# Side-chain changes in a minibinder for a hemerythrin domain protein

The target is a hemerythrin HHE cation binding domain-containing protein from Burkholderiaceae.

Target sequence: MSLTTILKGEHQEIFRLLEACRDLGLTDAGRAKLKEAKALVMAHLAREDRSLYPQMQQHAVTKDLATSYASEMKGISQEVLTFFDSLERGKTGMDFARQMGAAIVHLRQRMTREEIRLYPAFDQHCA

Starting binder sequence: MFSRRAERYIRFLRRLLGKNEKVFEEVKKLLEEIEEIDDADAQEYALFGVIAYLNEYGYGKEFLKFVKEEEKR

The predicted pose of the binder on its target:
């Protein structure tokens, strides 16, 4: 199984867990799904840092793309992890609702760009 | 397509929340912000925030049920 197939599978599983939380609500069961999603996001980001970006940064053709995507991901990653931290601390209210929506939206949009641009470039030049 | 669904969500929530004007106006504003997102798939995920907020007032499950029914249209 290729690296990018694994990474896309992690995207699918992350969002399956988030949708399960939506369906369960922020009950104990739903919060357990969010905890699983957080762990998978962290493992996914670590896999990209260990296995994706270093290989792309060794190729002139993909180096600038990978550097740009890795830089942007730091901001998105911090936003997403801050959201999970707020959830674990029991944050509520409209400000939290906006934080939650924004984090999930930005994560989804980023993962779509990875699937459309970043991962195909890896497959073409680094695989 | 989300704009038409958002109008139906707002009408449903007006009935569901009754005279709780504060919660209704806050949720309506959040739905209007979601309409501005230029990505249809992202809009669907932004509804997590709406559901989370409604859960605080005991309306989250009823709203989610309505959302799932509207997704079938």
């Amino acid at each position: 199984m290729s690296l990018t197939t694994i990474l896309k599978g992690e995207h699918q599983e992350i969002f399956r867990l988030l949708e399960a939380c939506r369906d369960l609500g922020l009950t104990d069961a739903g919060r357990a799904k969010l905890k699983e999603a957080k762990a998978l996001v962290m493992a996914h980001l670590a896999r990209e840092d260990r296995s994706l970006y270093p290989q792309m940064q060794q190729h002139a053709v993909t180096k600038d793309l990978a550097t740009s995507y890795a830089s942007e991901m730091k901001g998105i990653s911090q936003e997403v992890l801050t959201f999970f931290d707020s959830l674990e601390r029991g944050k509520t209210g409209m400000d939290f609702a906006r934080q939650m929506g924004a984090a999930i939206v930005h994560l989804r949009q980023r993962m779509t760009r990875e699937e459309i641009r970043l991962y195909p470039a890896f497959d073409q030049h680094c695989a | 397509m989300f704009s038409r669904r958002a109008e139906r969500y707002i009408r449903f929530l007006r009935r569901l929340l009754g005279k709780n004007e504060k919660v209704f106006e806050e949720v309506k504003k959040l739905l209007e912000e979601i309409e501005e997102i230029d990505d249809a798939d992202a809009q669907e995920y932004a509804l997590f925030g709406v559901i989370a907020y409604l859960n605080e007032y005991g309306y989250g499950k009823e709203f989610l049920k309505f959302v799932k029914e509207e997704e079938k249209r």

Every structure and outcome here is computed; none comes from a binding measurement.

## Binder position 48 and its surroundings

Trial 1. Does F48M weaken binding relative to the template, the best design so far (here the starting binder)?

Result: Yes, predicted binding is far weaker. The binder's Phe48, on helix 3, lies against target Leu18, Glu19, Arg22 and Ile104. With methionine, no reliable complex emerges, suggesting that a flexible chain cannot replace the flat ring.

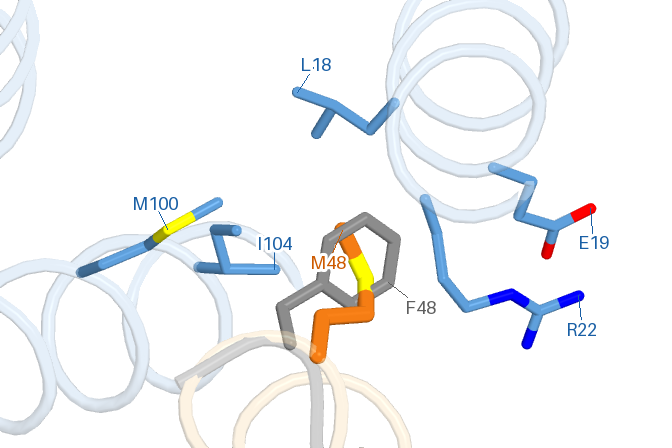
F48M overlaid on the earlier pose by target Leu18, Glu19, Arg22 and Ile104, with the old side chain gray, the new orange and target residues blue. These views use one predicted model apiece and draw its polar contacts as dashes; some don't hold up in repeat predictions, and the text doesn't count them.

Trial 2. What consequence do E26K, A42L and L64R have for binding?

Result: Predicted binding becomes much weaker. In the template, Glu26 grazes target Met94, Ala42 meets Val105 and Gln109, and Leu64 rests on Arg22 and Asp23. The variant has no dependable pose. Crowding at 42 or repulsion between binder Arg64 and target Arg22 could contribute.

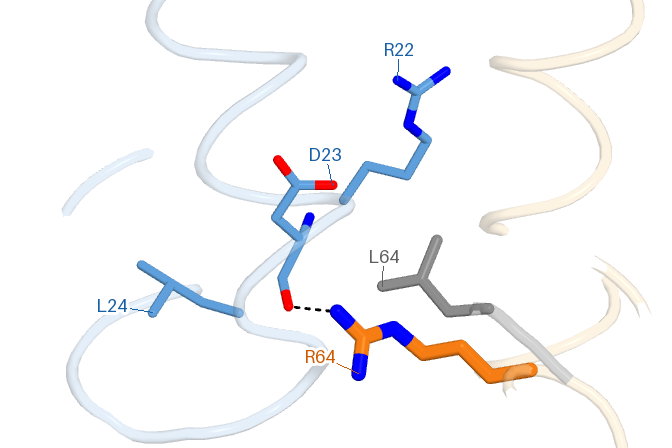
L64R near target Arg22, Asp23 and Leu24.

Trial 3. How do Y45I, F48W and K68A affect the thermodynamic favourability of binding?

Result: It is predicted to drop sharply. Binder Ile45 and Trp48 keep their predecessors' partners, but Ala68 cannot form the salt bridge to target Asp23, and binder Ala42 leaves target Val105. The lost charge pair or a poorer fit may be responsible.

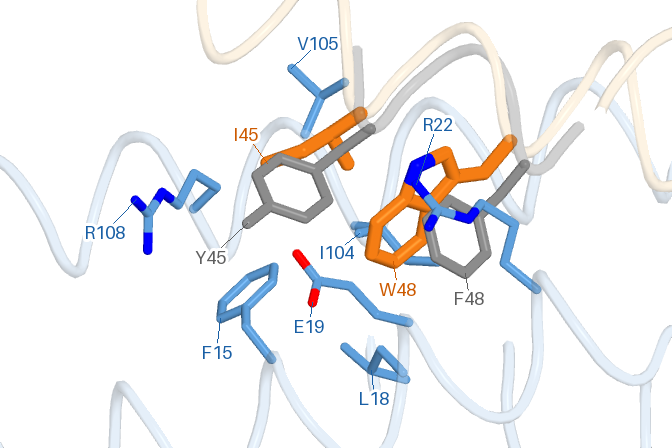
F48W and Y45I among target Phe15, Leu18, Arg22, Ile104 and Arg108.

Trial 4. Does I37K confer improved recognition of the target?

Result: No, predicted recognition is far worse. The binder's loop residue Ile37 only brushes target Val105 and Gln109, yet lysine leaves no trustworthy pose. A charge may be unwelcome here, or isoleucine may support the binder's fold.

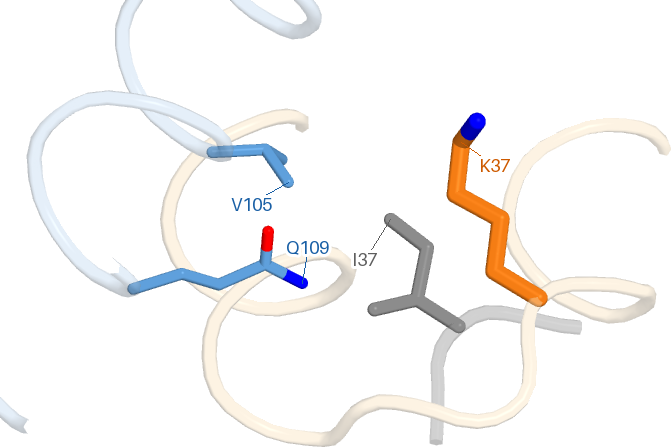
I37K beside target Val105 and Gln109.

Trial 5. Do V27L, F48M and N55L improve or worsen binding?

Result: They greatly worsen predicted binding, and no convincing complex forms. Binder Val27 only skims target Met94, as Asn55 does Gly25 and Leu26. F48M had this effect alone, so little can be learned about its companions.

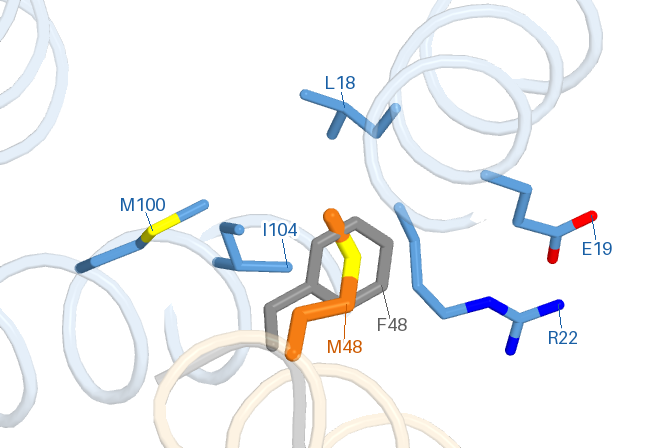
F48M overlaid on the earlier pose near target Leu18, Arg22, Met100 and Ile104.

## Along binder helices 2 and 3

Trial 6. Would E26D help or hurt the interaction?

Result: It is predicted to help, and the variant becomes the template. Where Glu26 grazed target Met94, Asp26 packs against it. Also on helix 2, Leu30 gains target Ala97, and Glu33 now lies against its salt-bridge partner, Arg98. The shorter side chain may let the helix settle closer.

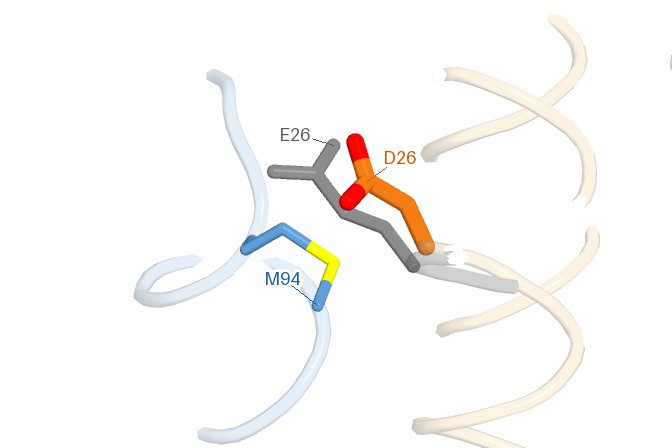
E26D next to target Met94.

Trial 7. Does F48Q make this a weaker binder?

Result: Yes, far weaker in the prediction. Binder Gln48 keeps target Arg22 and Met100 and hydrogen-bonds to the Leu26 backbone, but gives up Leu18, Glu19 and Ile104. The pose shifts, separating binder Asp26 from target Met94. A new salt bridge from binder Asp41 to target Arg108 apparently cannot make up for the ring.

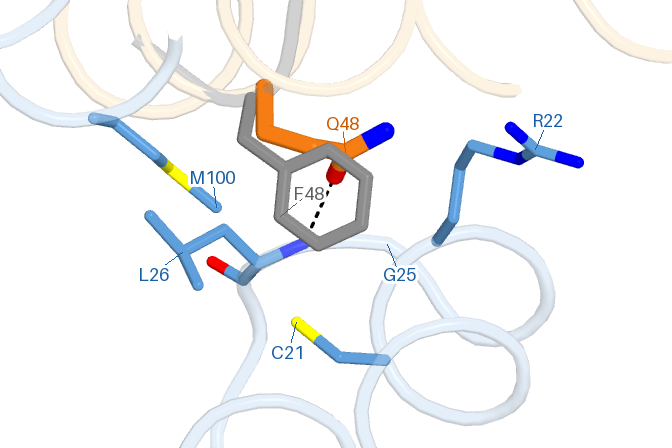
F48Q near target Arg22, Leu26 and Met100, with the old binder overlaid on the new pose.

Trial 8. What do E33R, D38L and A52V do to binding?

Result: Predicted binding weakens greatly. Reversing the charge at binder position 33 removes the salt bridge to target Arg98, a plausible cause. Binder Val52 presses on target Met100, which alanine only grazed, while Phe48 trades Leu18 and Glu19 for Cys21. Neither residue at 38 makes a lasting contact.

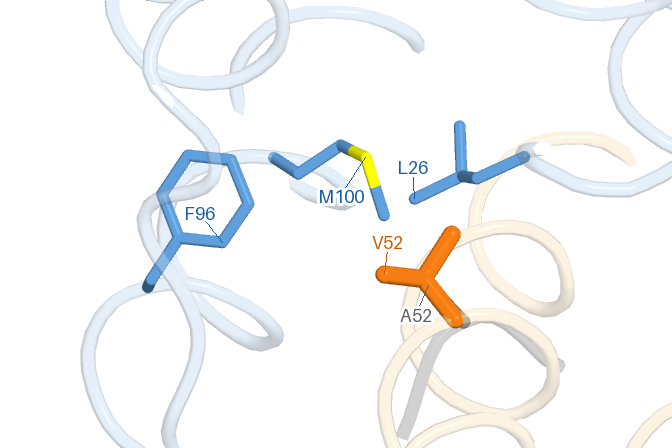
A52V among target Leu26, Phe96 and Met100.

Trial 9. How is the favourability of binding affected by A42K, A46S and E56D?

Result: The computed favourability falls steeply. Binder Lys42 keeps target Val105 but loses Gln109, and Ser46, like alanine, makes only glancing contact. Binder Asp56 still meets target Thr92 but lacks glutamate's hydrogen bond to the Gly93 backbone, perhaps for want of reach. Binder Tyr45 gains a hydrogen bond to target Arg108, seemingly too little compensation.

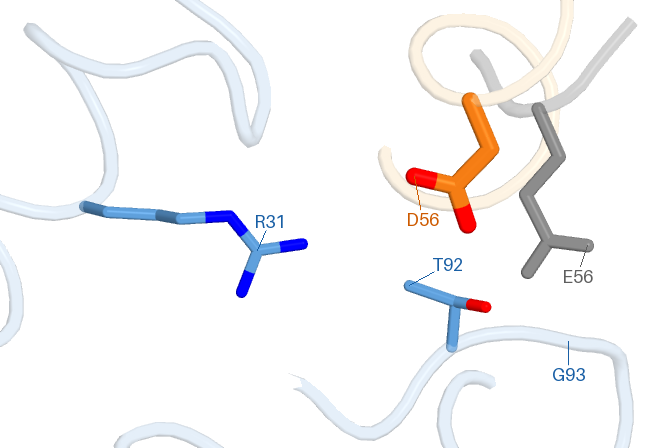
E56D near target Arg31, Thr92 and Gly93.

Trial 10. Does I34F improve recognition of the target?

Result: Yes, predicted recognition improves, and the template gains Phe34. Isoleucine at this helix 2 position had no stable target contact, whereas the ring lies on target Gly101, probably filling room left by glycine's missing side chain. Binder Tyr45 also takes over target Val105 from Ala42.

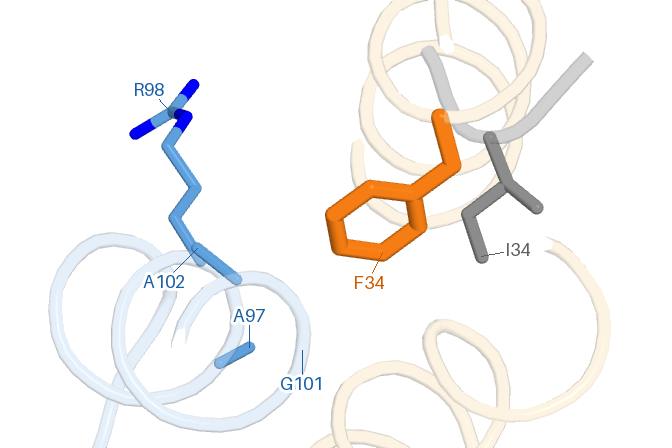
I34F by target Ala97, Arg98, Gly101 and Ala102.

## The binder's periphery and central contacts

Trial 11. Does N20D improve or worsen binding?

Result: Neither; it looks neutral in the prediction, and the template keeps Asn20. This binder loop position makes no lasting target contact with either residue.

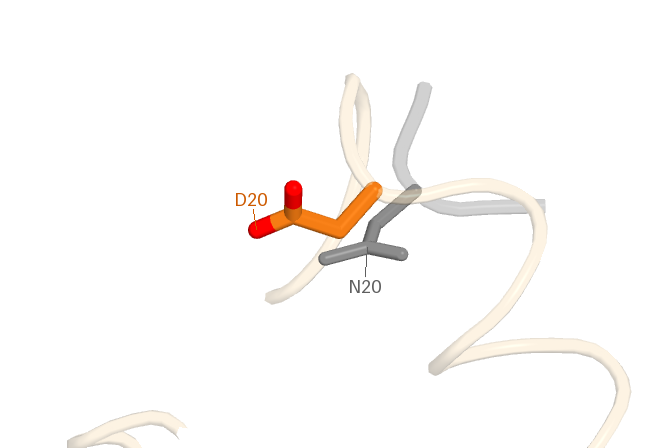
N20D, with no target residue close enough to draw.

Trial 12. Would F48S help or hurt the interaction?

Result: It is predicted to hurt. Binder Ser48 loses target Leu18 and Glu19 and only skims Arg22, Met100 and Ile104, while Tyr45 slips off Val105. Serine seems too small to cover this patch.

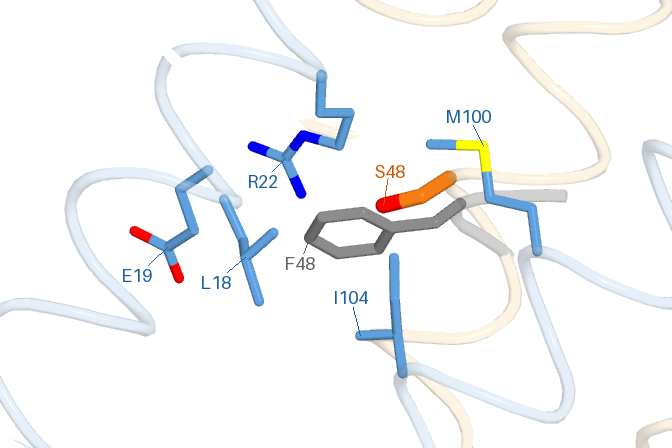
F48S facing target Leu18, Glu19, Arg22, Met100 and Ile104.

Trial 13. Do D26L, L30Q and F34Y make this a weaker binder?

Result: Yes, predicted binding is much weaker, with no reliable pose. In the template, these helix 2 residues cover target Met94, Ala97 and Gly101. Polar groups at 30 and 34 may suit that nonpolar surface poorly, but no change is tested alone.

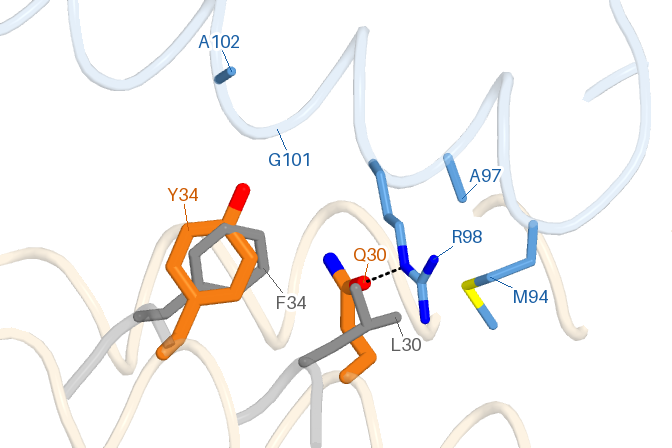
L30Q and F34Y by target Met94, Ala97, Arg98 and Gly101.

Trial 14. What consequence do K29Q, A46G and F48Y have for binding?

Result: Predicted binding becomes stronger, and all three enter the template. Binder Gln29 keeps target Met94 while removing a positive charge near Arg98, which Leu30 now contacts. Binder Tyr48 retains the ring's partners except target Met100, and Gly46, like alanine, just brushes Gly101 and Val105. Reduced repulsion is plausible, but the credit cannot be divided.

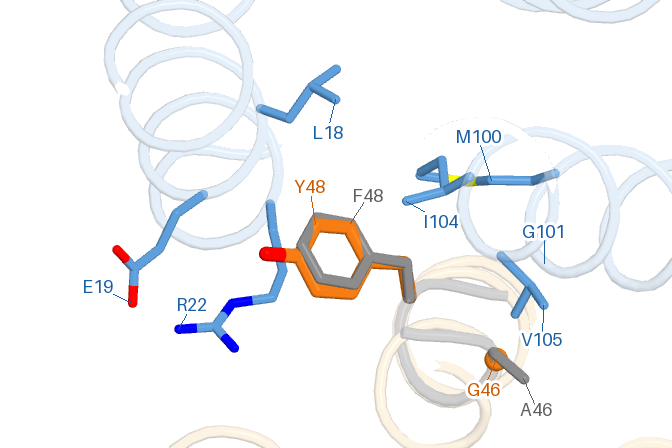
F48Y and A46G near target Leu18, Arg22, Gly101, Ile104 and Val105.

Trial 15. How do L30M, Y48L and L64K affect the favourability of binding?

Result: It is predicted to go far down. Binder Met30 loses target Met94, and Leu48 loses Leu18. Binder Lys64 forms a salt bridge with target Asp23 but brings positive charge near Arg22, where leucine had packed. Any of these could contribute.

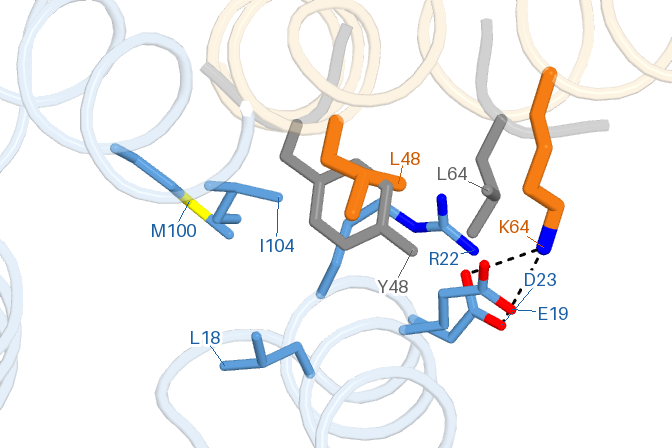
Y48L and L64K near target Leu18, Glu19, Arg22, Asp23 and Ile104.

Trial 16. Does Y48S confer improved recognition?

Result: No, predicted recognition worsens greatly. Binder Ser48 keeps only target Arg22, abandoning Leu18, Glu19 and Ile104. Binder Leu30 also leaves target Arg98, and Leu64 leaves Arg22, suggesting that the ring helps seat the wider interface.

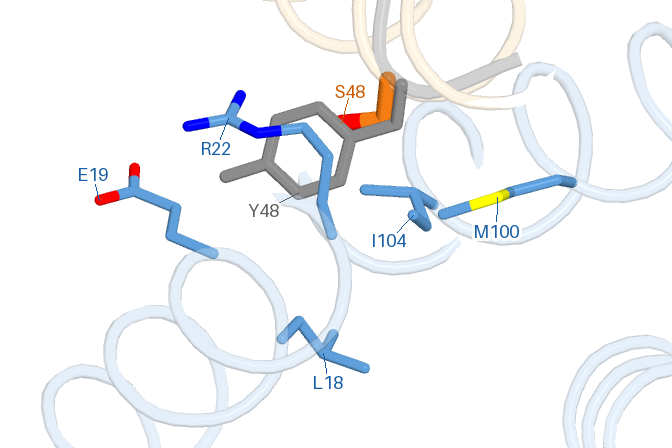
Y48S opposite target Leu18, Glu19, Arg22 and Ile104.

Trial 17. Do I10L, A42P and Q43I improve or worsen binding?

Result: They improve predicted binding and join the template, though their own contacts do not explain why. Binder position 10 stays off the target, Pro42 gives up target Gln109 and only grazes Val105, and Ile43 loses glutamine's faint Val105 contact. The gains lie elsewhere: binder Phe34 meets target Arg98, Asp39 meets Val105, and the Asp38 backbone hydrogen-bonds to Gln109. Proline near the start of helix 3 may reposition the preceding loop.

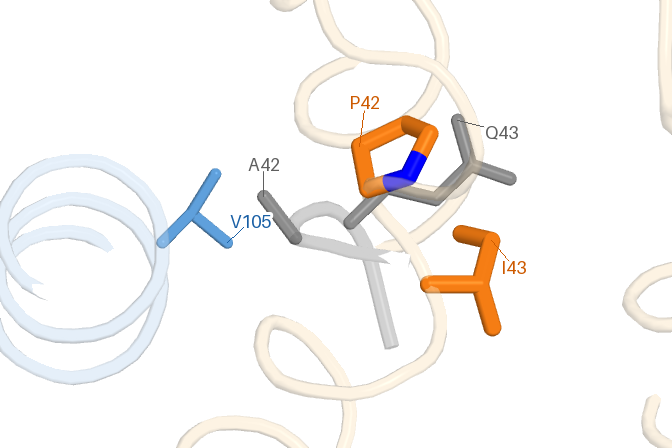
A42P and Q43I near target Val105, with the old binder overlaid on the new pose.

## The whole interface

The best design carries I10L, E26D, K29Q, I34F, A42P, Q43I, A46G and F48Y. It has a confidently modelled interface and is predicted to bind far better than the start.

Final binder sequence: MFSRRAERYLRFLRRLLGKNEKVFEDVKQLLEEFEEIDDADPIEYGLYGVIAYLNEYGYGKEFLKFVKEEEKR

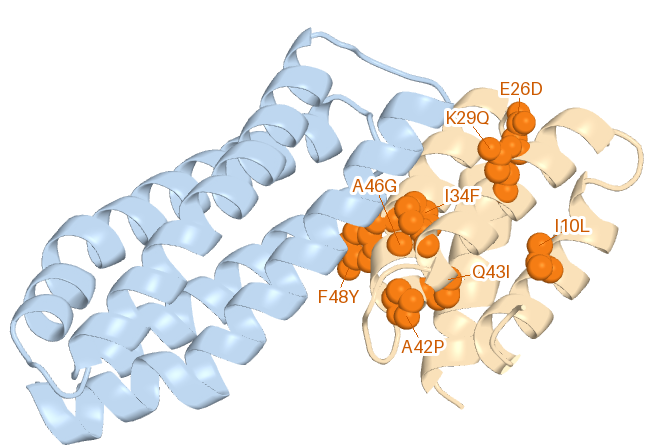
The final complex, with the target pale blue, the binder pale orange and side chains that differ from the start as orange spheres.

The predictions favor phenylalanine or tyrosine at binder position 48, against target Leu18, Glu19, Arg22 and Ile104. Nearby, Tyr45 covers target Phe15, Ile104, Val105 and Arg108. On helix 2, they favor short Asp26 against target Met94, nonpolar Leu30 over Met94 and Ala97, and a phenylalanine at 34 over Gly101. The loop does best keeping Ile37 beside target Val105.

Polar contacts complete the favored arrangement: binder Glu33 pairs with target Arg98, Lys68 with Asp23, and Glu56 with the Gly93 backbone, while Asp38 and Asp39 hydrogen-bond to Gln109. Support for these, and for Tyr45 and Leu30, comes from modelled contacts and combined changes only.

The predictions argue most clearly against methionine, glutamine or serine at binder position 48, and lysine at 37. More tentatively, they discourage positive charges near target Arg22 and Arg98, and long side chains at binder position 42.